The starting design is a 67-residue minibinder that lays one strand and two helices against its target, a cupin domain-containing protein from an unclassified Streptomyces. All structures and outcomes described here are computed predictions, and none has been measured.

Target: MHGGTALEMGGEGLREFLRTPSHETRLQAMRTILEPGGGSGGAYSLQADSIFALVIRGSLELVVDRAPRHLQSGDSLTFPARSTHEWSNPGPVDAEVVWVITAPLPRQELFPARKKRGTAAG

Starting design: QLPPFEFEARSKKGKRPSMEEAQRNFEQLVRRFRAKNGGDSPEVQEKVDQAQQLFDLYMQRMANRAQ

Backbone model:
């Protein structure tokens, strides 16, 4: 009977909510709430085109290709999704960030070559 | 309205699951969500599909950590 359903993945101090319908193929939008010290858990890239980040409240330290950016409420940044990036909440209160990731979207590449062991022939 | 799925990585001390553990945890969460909310209705399926997209994003983040 608990209201929301949460998947605990450990270690990163965030809650993340998809805001686009499942059949949207051109972009995904997420709302992320970061506890103080919460973040991406390290640097990464995505197999997608672009990422837009908008800080709704609090602050975000966002590093793209080793170039740090400090974003406050109302600030935004757009950058290539394939650039190496990492982010965290350096402040003493929760940060709320909206992310938009644009197509092609990072879905089927989780299991490379999985889709076609001979089934493409048959 | 059905409750939202959320992806939560709270500051639990000490561990990040393996890719395989994360997959099993996600599958279990979906089973529980369906059982609690009436199985396979279109509304339940939409929430599950949204959760799948969020989980796929998390898995991509894990797989593509800086080399």
């Amino acid at each position: 009977m608990h209201g929301g359903t949460a998947l605990e993945m450990g270690g990163e101090g965030l809650r993340e909510f998809l805001r686009t319908p499942s059949h949207e193929t051109r972009l995904q939008a997420m709302r992320t709430i970061l506890e103080p010290g919460g973040g991406s858990g390290g640097a990464y890239s995505l197999q997608a085109d672009s990422i837009f980040a908008l800080v709704i409240r609090g602050s975000l330290e966002l590093v793209v290709d080793r170039a740090p950016r400090h974003l406050q409420s109302g600030d935004s940044l757009t950058f290539p999704a394939r650039s190496t990036h990492e982010w965290s909440n350096p402040g003493p209160v929760d940060a709320e960030v909206v992310w938009v990731i644009t197509a092609p979207l990072p879905r089927q590449e989780l299991f490379p070559a999985r889709k076609k062991r001979g089934t493409a022939a048959g | 309205q059905l409750p939202p799925f959320e992806f939560e990585a709270r500051s639990k001390k000490g561990k990040r699951p393996s890719m395989e553990e994360a997959q099993r945890n996600f599958e279990q969460l979906v089973r529980r969500f369906r059982a609690k909310n009436g199985g396979d209705s279109p509304e339940v399926q939409e929430k599950v599909d949204q959760a799948q997209q969020l989980f796929d994003l998390y898995m991509q983040r894990m797989a593509n950590r800086a080399q």

The binder's strand, E6 to R10, makes backbone hydrogen bonds with two stretches of the target, T5 to M9 and G11 to E16. Its first helix rests F26 and F29's forerunner, L29, against target L7. Its second helix sets L57 among target M30, L46 and I101, while binder R61 forms a salt bridge with target E16. Below, residues belong to the binder unless marked as the target's.

The first design, with F5I and Q50E, is predicted to bind more loosely than the start. In the start, F5 touches target T5, and Q50 lies against target L18 and S22 while hydrogen bonding to the backbone of target T20. Glutamate cannot donate a hydrogen bond as glutamine does, but the new design has no reliable placement, and neither change can be singled out. The start remains the best design so far.

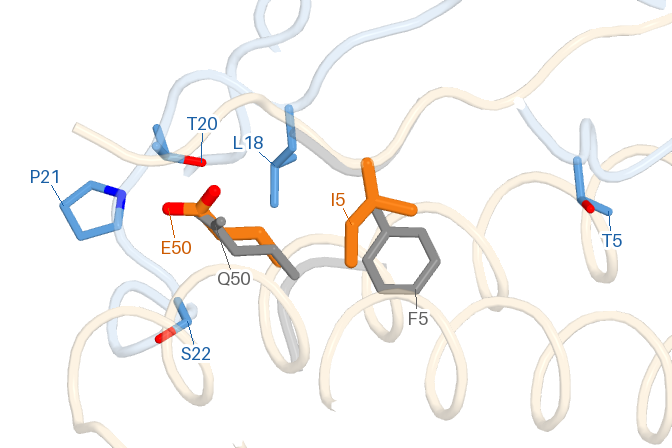
Q50E and F5I beside target T5, L18, T20, P21 and S22, with old side chains in gray, new ones in orange and target residues in blue. Each close-up shows one of several predicted models, with close polar atoms joined by dashes; the discussion ignores those that don't recur across predictions.

The predicted consequence of F5I, E8V and L29F is strengthened binding. I5 still touches target T5, and F29 covers target T5, A6 and L7 as the leucine did. V8 keeps the backbone bonds to target L7 and M9 and lies against target E8 and R15. Valine suits a strand and removes a negative charge near target E8, while phenylalanine offers more nonpolar surface. Either could help, though their effects are not separated. All three changes carry forward.

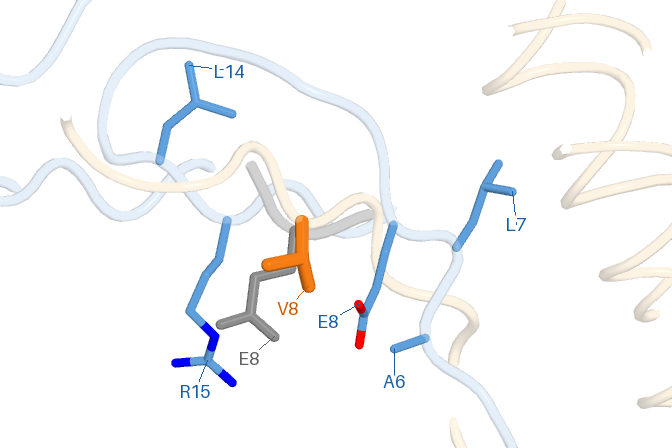
E8V with target A6, L7, E8, L14 and R15.

The binder bearing Q53E and R61F is expected to engage the target far less tightly than the best design so far. Q53 had rested against target L18 and bonded to the backbone of target S22. R61 had paired with target E16 while lying along target Y44 and W87. The replacements can supply neither that hydrogen bond donor nor that positive charge, which may be why no convincing bound arrangement emerges. Both are dropped.

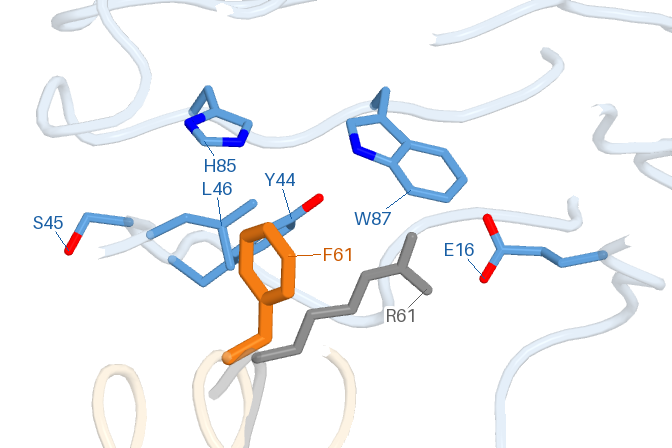
R61F, overlaid on the earlier pose, with target E16, Y44 and W87.

Computed for K13D: tighter binding to the target. Neither lysine nor aspartate makes a lasting target contact from this loop position. Elsewhere, A9 gains a contact with target E12, and Q53 stops resting against target S22. The gain belongs to this single change, but the contacts do not explain it. D13 is kept.

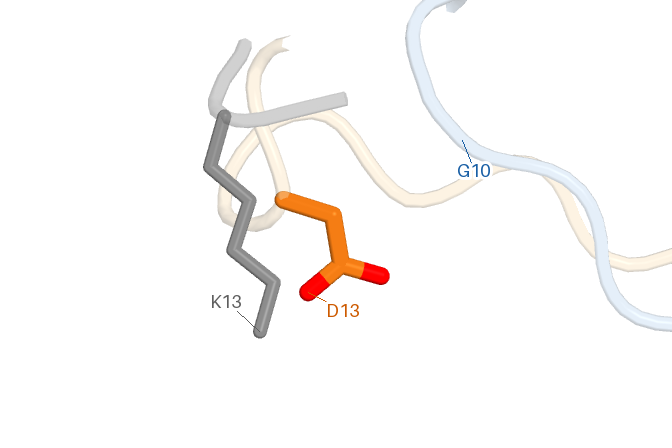
K13D with target G10.

With R10M, S11T and R65H, the modelled association deteriorates sharply. M10 gives up arginine's salt bridge to target E8 and its backbone bond to target G11, and T11 lacks serine's hydrogen bond to target E35. Nearby, A9 loses its backbone bond to target G13. H65 actually touches more of the target loop from S40 to Y44, so the losses around the strand may outweigh anything gained there. None of the three is kept.

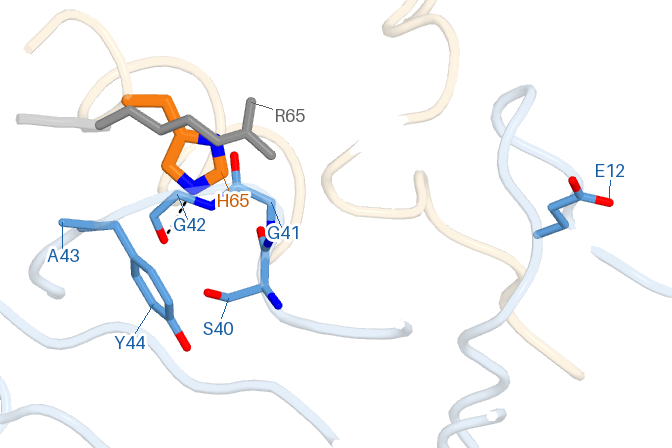
R65H with target E12 and the target loop from S40 to Y44.

With K36E and Q50E in place, the target is predicted to be engaged better than by the best design so far. Position 36 only grazes target G4 with either side chain. E50 stays against target L18 but loses the bond to the backbone of target T20, and L54 gains a contact with target F17. These small shifts offer no clear cause. Q50E also appeared in the unsuccessful first design, so either its effect depends on its surroundings or K36E makes up for it. Both changes carry forward.

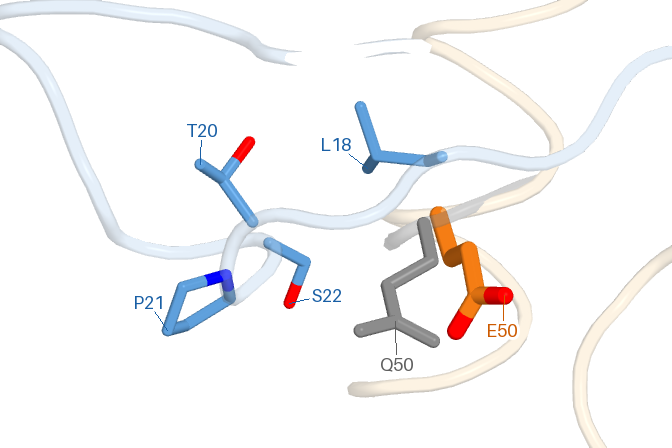
Q50E with target L18, T20, P21 and S22.

The design with K12P and N25L is predicted to bind more tightly than the best design so far. L25 meets target M9 as the asparagine did, and its nonpolar side chain is plausibly a better partner for methionine. Position 12 has no stable target contact before or after, but proline may stiffen the loop, where S11 and K15 gain hydrogen bonds to the backbone of target G11. The credit cannot be divided, and both changes stay.

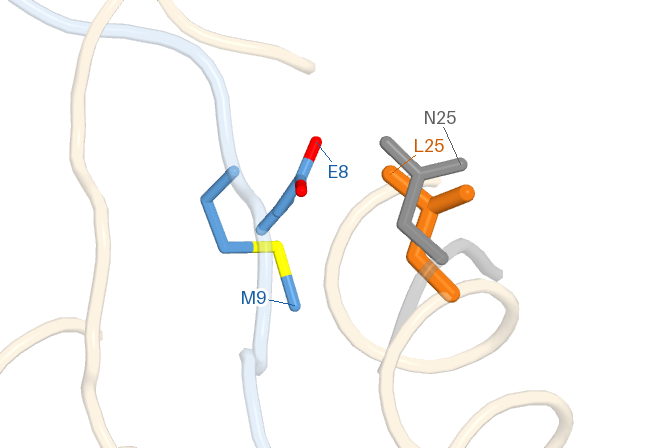
N25L with target E8 and M9.

The computed consequence of F7Q is greatly weakened binding. F7 had nestled among target L7, M9, L14 and E16, with its backbone bonded to the last of these. Glutamine could make the same backbone bond, yet the design no longer docks in a dependable way. This suggests that the strand needs a large nonpolar side chain in that mostly hydrophobic patch. F7 stays.

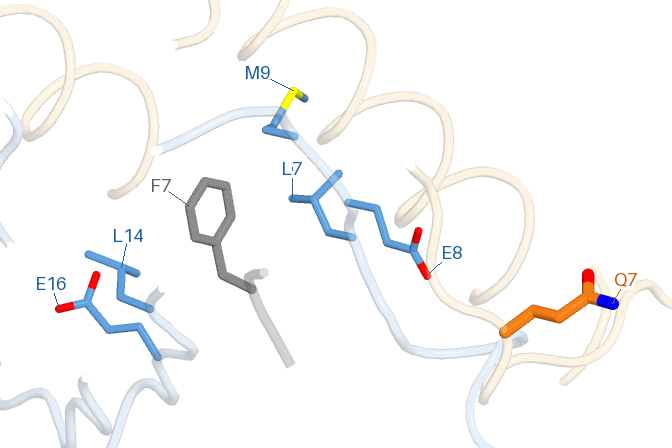
F7Q, overlaid on the earlier pose, with target L7, M9, L14 and E16.

The binder bearing S11H and R61W is predicted to hold the target far less tightly than the best design so far. H11 loses serine's bonds to target G11. The binder shifts, and W61 lies against target I56, having left arginine's partners, target E16, Y44 and W87. Both designs with an aromatic residue at 61 fare badly, which hints that a ring cannot replace the salt bridge, although each carries a second change. Neither change is adopted.

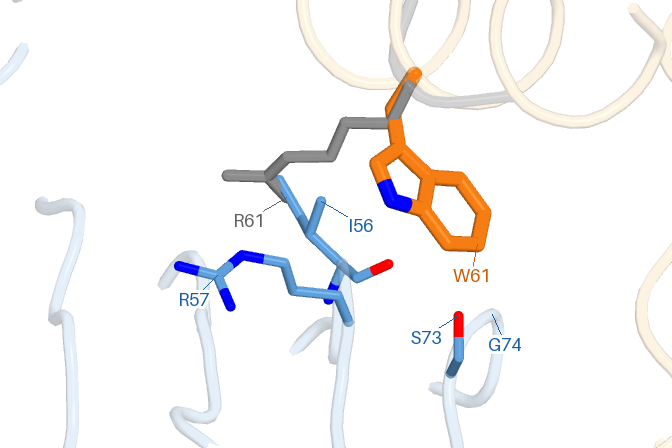
R61W, with the earlier binder overlaid on the new pose, beside target I56, R57, S73 and G74.

With I5T, R16E and D49Y, the predicted association becomes much poorer. I5 had touched target T5, and D49 had only brushed target S22. R16 had formed a salt bridge with target E12 and a hydrogen bond to the backbone of target G41. Reversing that charge would put two acids together, making R16E a natural suspect, but the new placement is too uncertain to confirm it. The design is set aside.

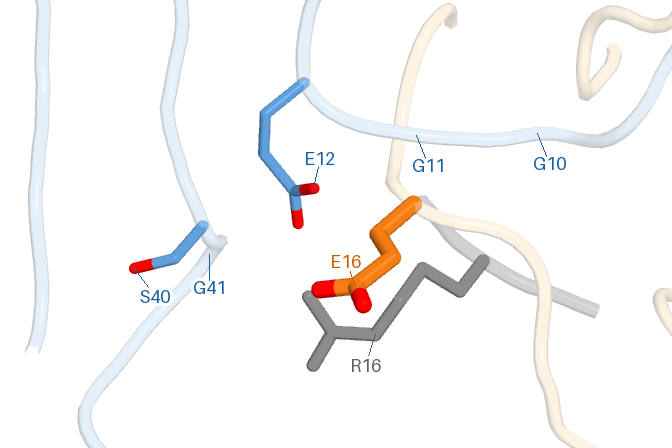
R16E, overlaid on the earlier pose, with target G10, G11, E12, S40 and G41.

With P3V, A9R and L57R in place, modelled engagement is far worse than for the best design so far. P3 had contacted target T5, A9 had sat against target L14 within the backbone pairing, and L57 had lain among target M30, L46 and I101. Arginine probably crowds the alanine's place and brings an unwelcome charge to the leucine's, though there is no trustworthy complex to show which matters. All three are discarded.

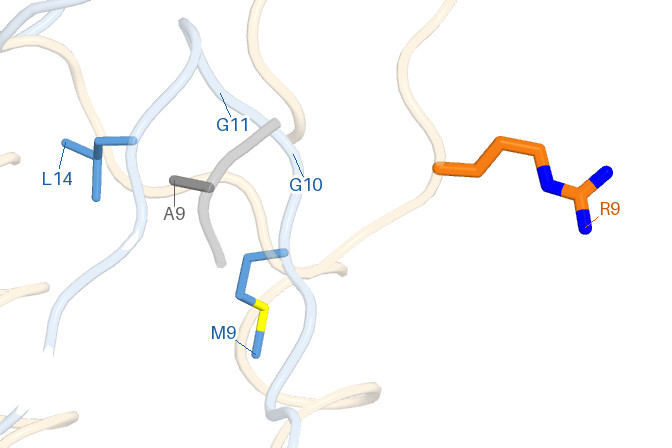
A9R, overlaid on the earlier pose, with target M9, G10, G11 and L14.

Computed for L25H: much weaker binding to the target. Leucine had leaned on target M9, and with histidine the binder finds no well-defined position. Polarity alone is an incomplete explanation, since earlier designs dock with asparagine here. The rigid, bulkier ring may simply fit poorly beside the methionine. L25 is retained.

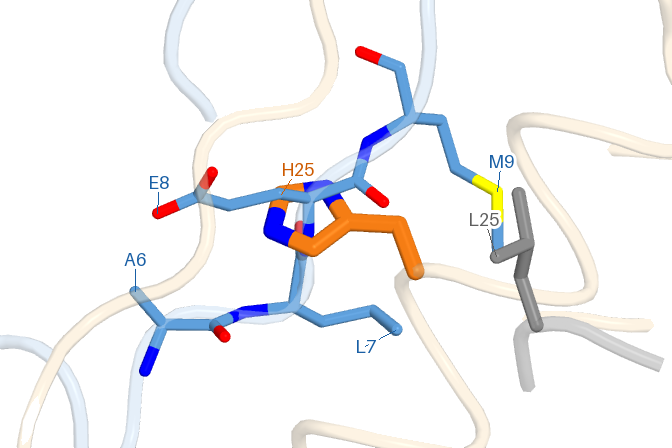
L25H, overlaid on the earlier pose, with target A6, L7, E8 and M9.

With L54E and L57N, the association is expected to deteriorate severely. L54 had covered target E16, F17 and L18, and L57 had met target M30, L46 and I101. The new design cannot be placed with confidence. A likely reason is that both changes strip nonpolar surface from the second helix, and E54 would also bring an acid close to target E16. Both leucines stay.

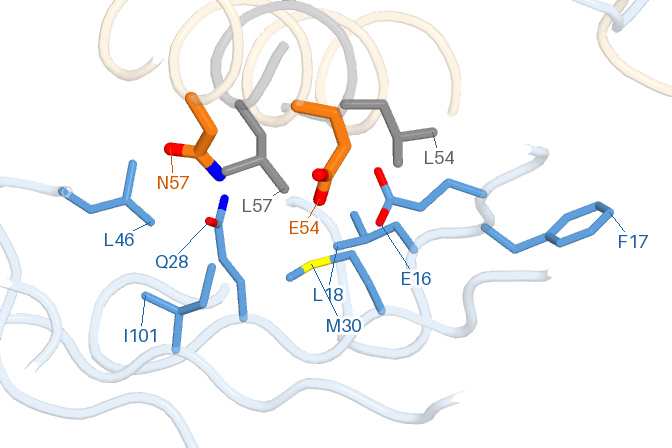
L54E and L57N, overlaid on the earlier pose, with target E16, F17, L18, M30, L46 and I101.

With F26Y in place, the target is predicted to be held far worse than by the best design so far. F26 had touched target L7, whereas Y26 keeps no consistent target contact. R10 also loses its salt bridge to target E35, and Q53 its hydrogen bond to target Q28. Only a hydroxyl has been added, so this site may lack the room or the polar partner it needs. The change is rejected.

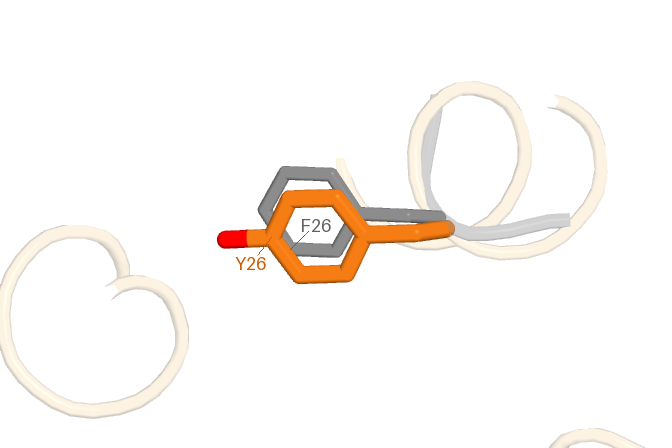
F26Y, with the earlier binder overlaid on the new pose and no target residue near enough to draw.

The design with F29M is predicted to be far looser than the best design so far. F29 had spanned target T5, A6 and L7, and methionine maintains none of these contacts. The strand also slips: E6 loses its backbone bonds to target T5 and L7, while I5 and F7 form new ones with target A6. Both leucine and phenylalanine hold this patch, so the more flexible methionine may lack the shape to brace the pairing. F29 stays.

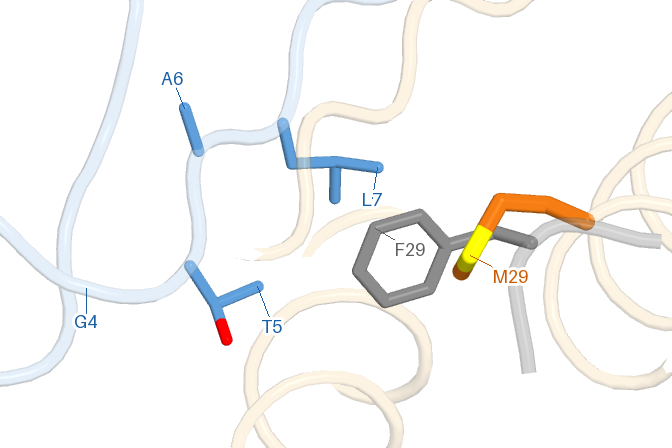
F29M with target G4, T5, A6 and L7.

The predicted consequence of A22V and E50F is a large loss of binding. A22 had only skimmed target M9, and E50 had rested against target L18. Both changes add bulk, and valine is less at home in a helix than alanine, but without a credible bound structure the cause remains open. Neither is kept.

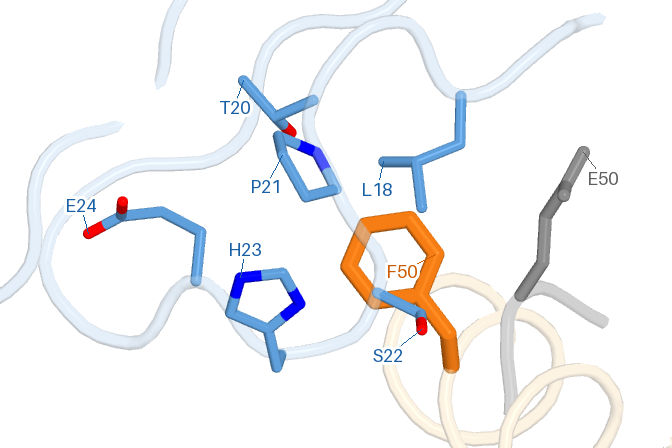
E50F, overlaid on the earlier pose, with target L18 and target T20 to E24.

The best design overall is the one that adds K12P and N25L to F5I, E8V, L29F, K13D, K36E and Q50E. It is predicted to bind far better than the start, and its interface is modelled with confidence.

Final design: QLPPIEFVARSPDGKRPSMEEAQRLFEQFVRRFRAENGGDSPEVQEKVDEAQQLFDLYMQRMANRAQ

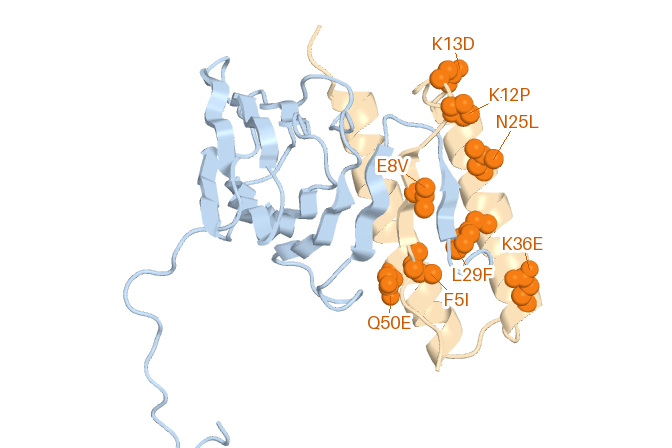
The whole final complex, with the target in pale blue, the binder in pale orange and side chains that differ from the start as orange spheres.

The predictions favor a binder whose strand pairs with the target's backbone between T5 and E16, supported by closely fitting nonpolar side chains over target T5, L7, M9 and L14. Single changes give the firmest evidence: phenylalanine at 7, 26 and 29 and leucine at 25 are strongly preferred to glutamine, tyrosine, methionine and histidine, respectively. Aspartate is preferred to lysine at 13, despite making no steady contact.

Grouped changes give more tentative guidance. They favor valine at 8, a small residue at 9, leucine at 54 against target F17 and L18, and leucine at 57 against target M30, L46 and I101. They also favor arginines at 10, 16 and 61, facing target E35, E12 and E16. The predictions argue against removing those charges, putting polar groups into the hydrophobic patches, or adding bulk that could disturb the strand pairing.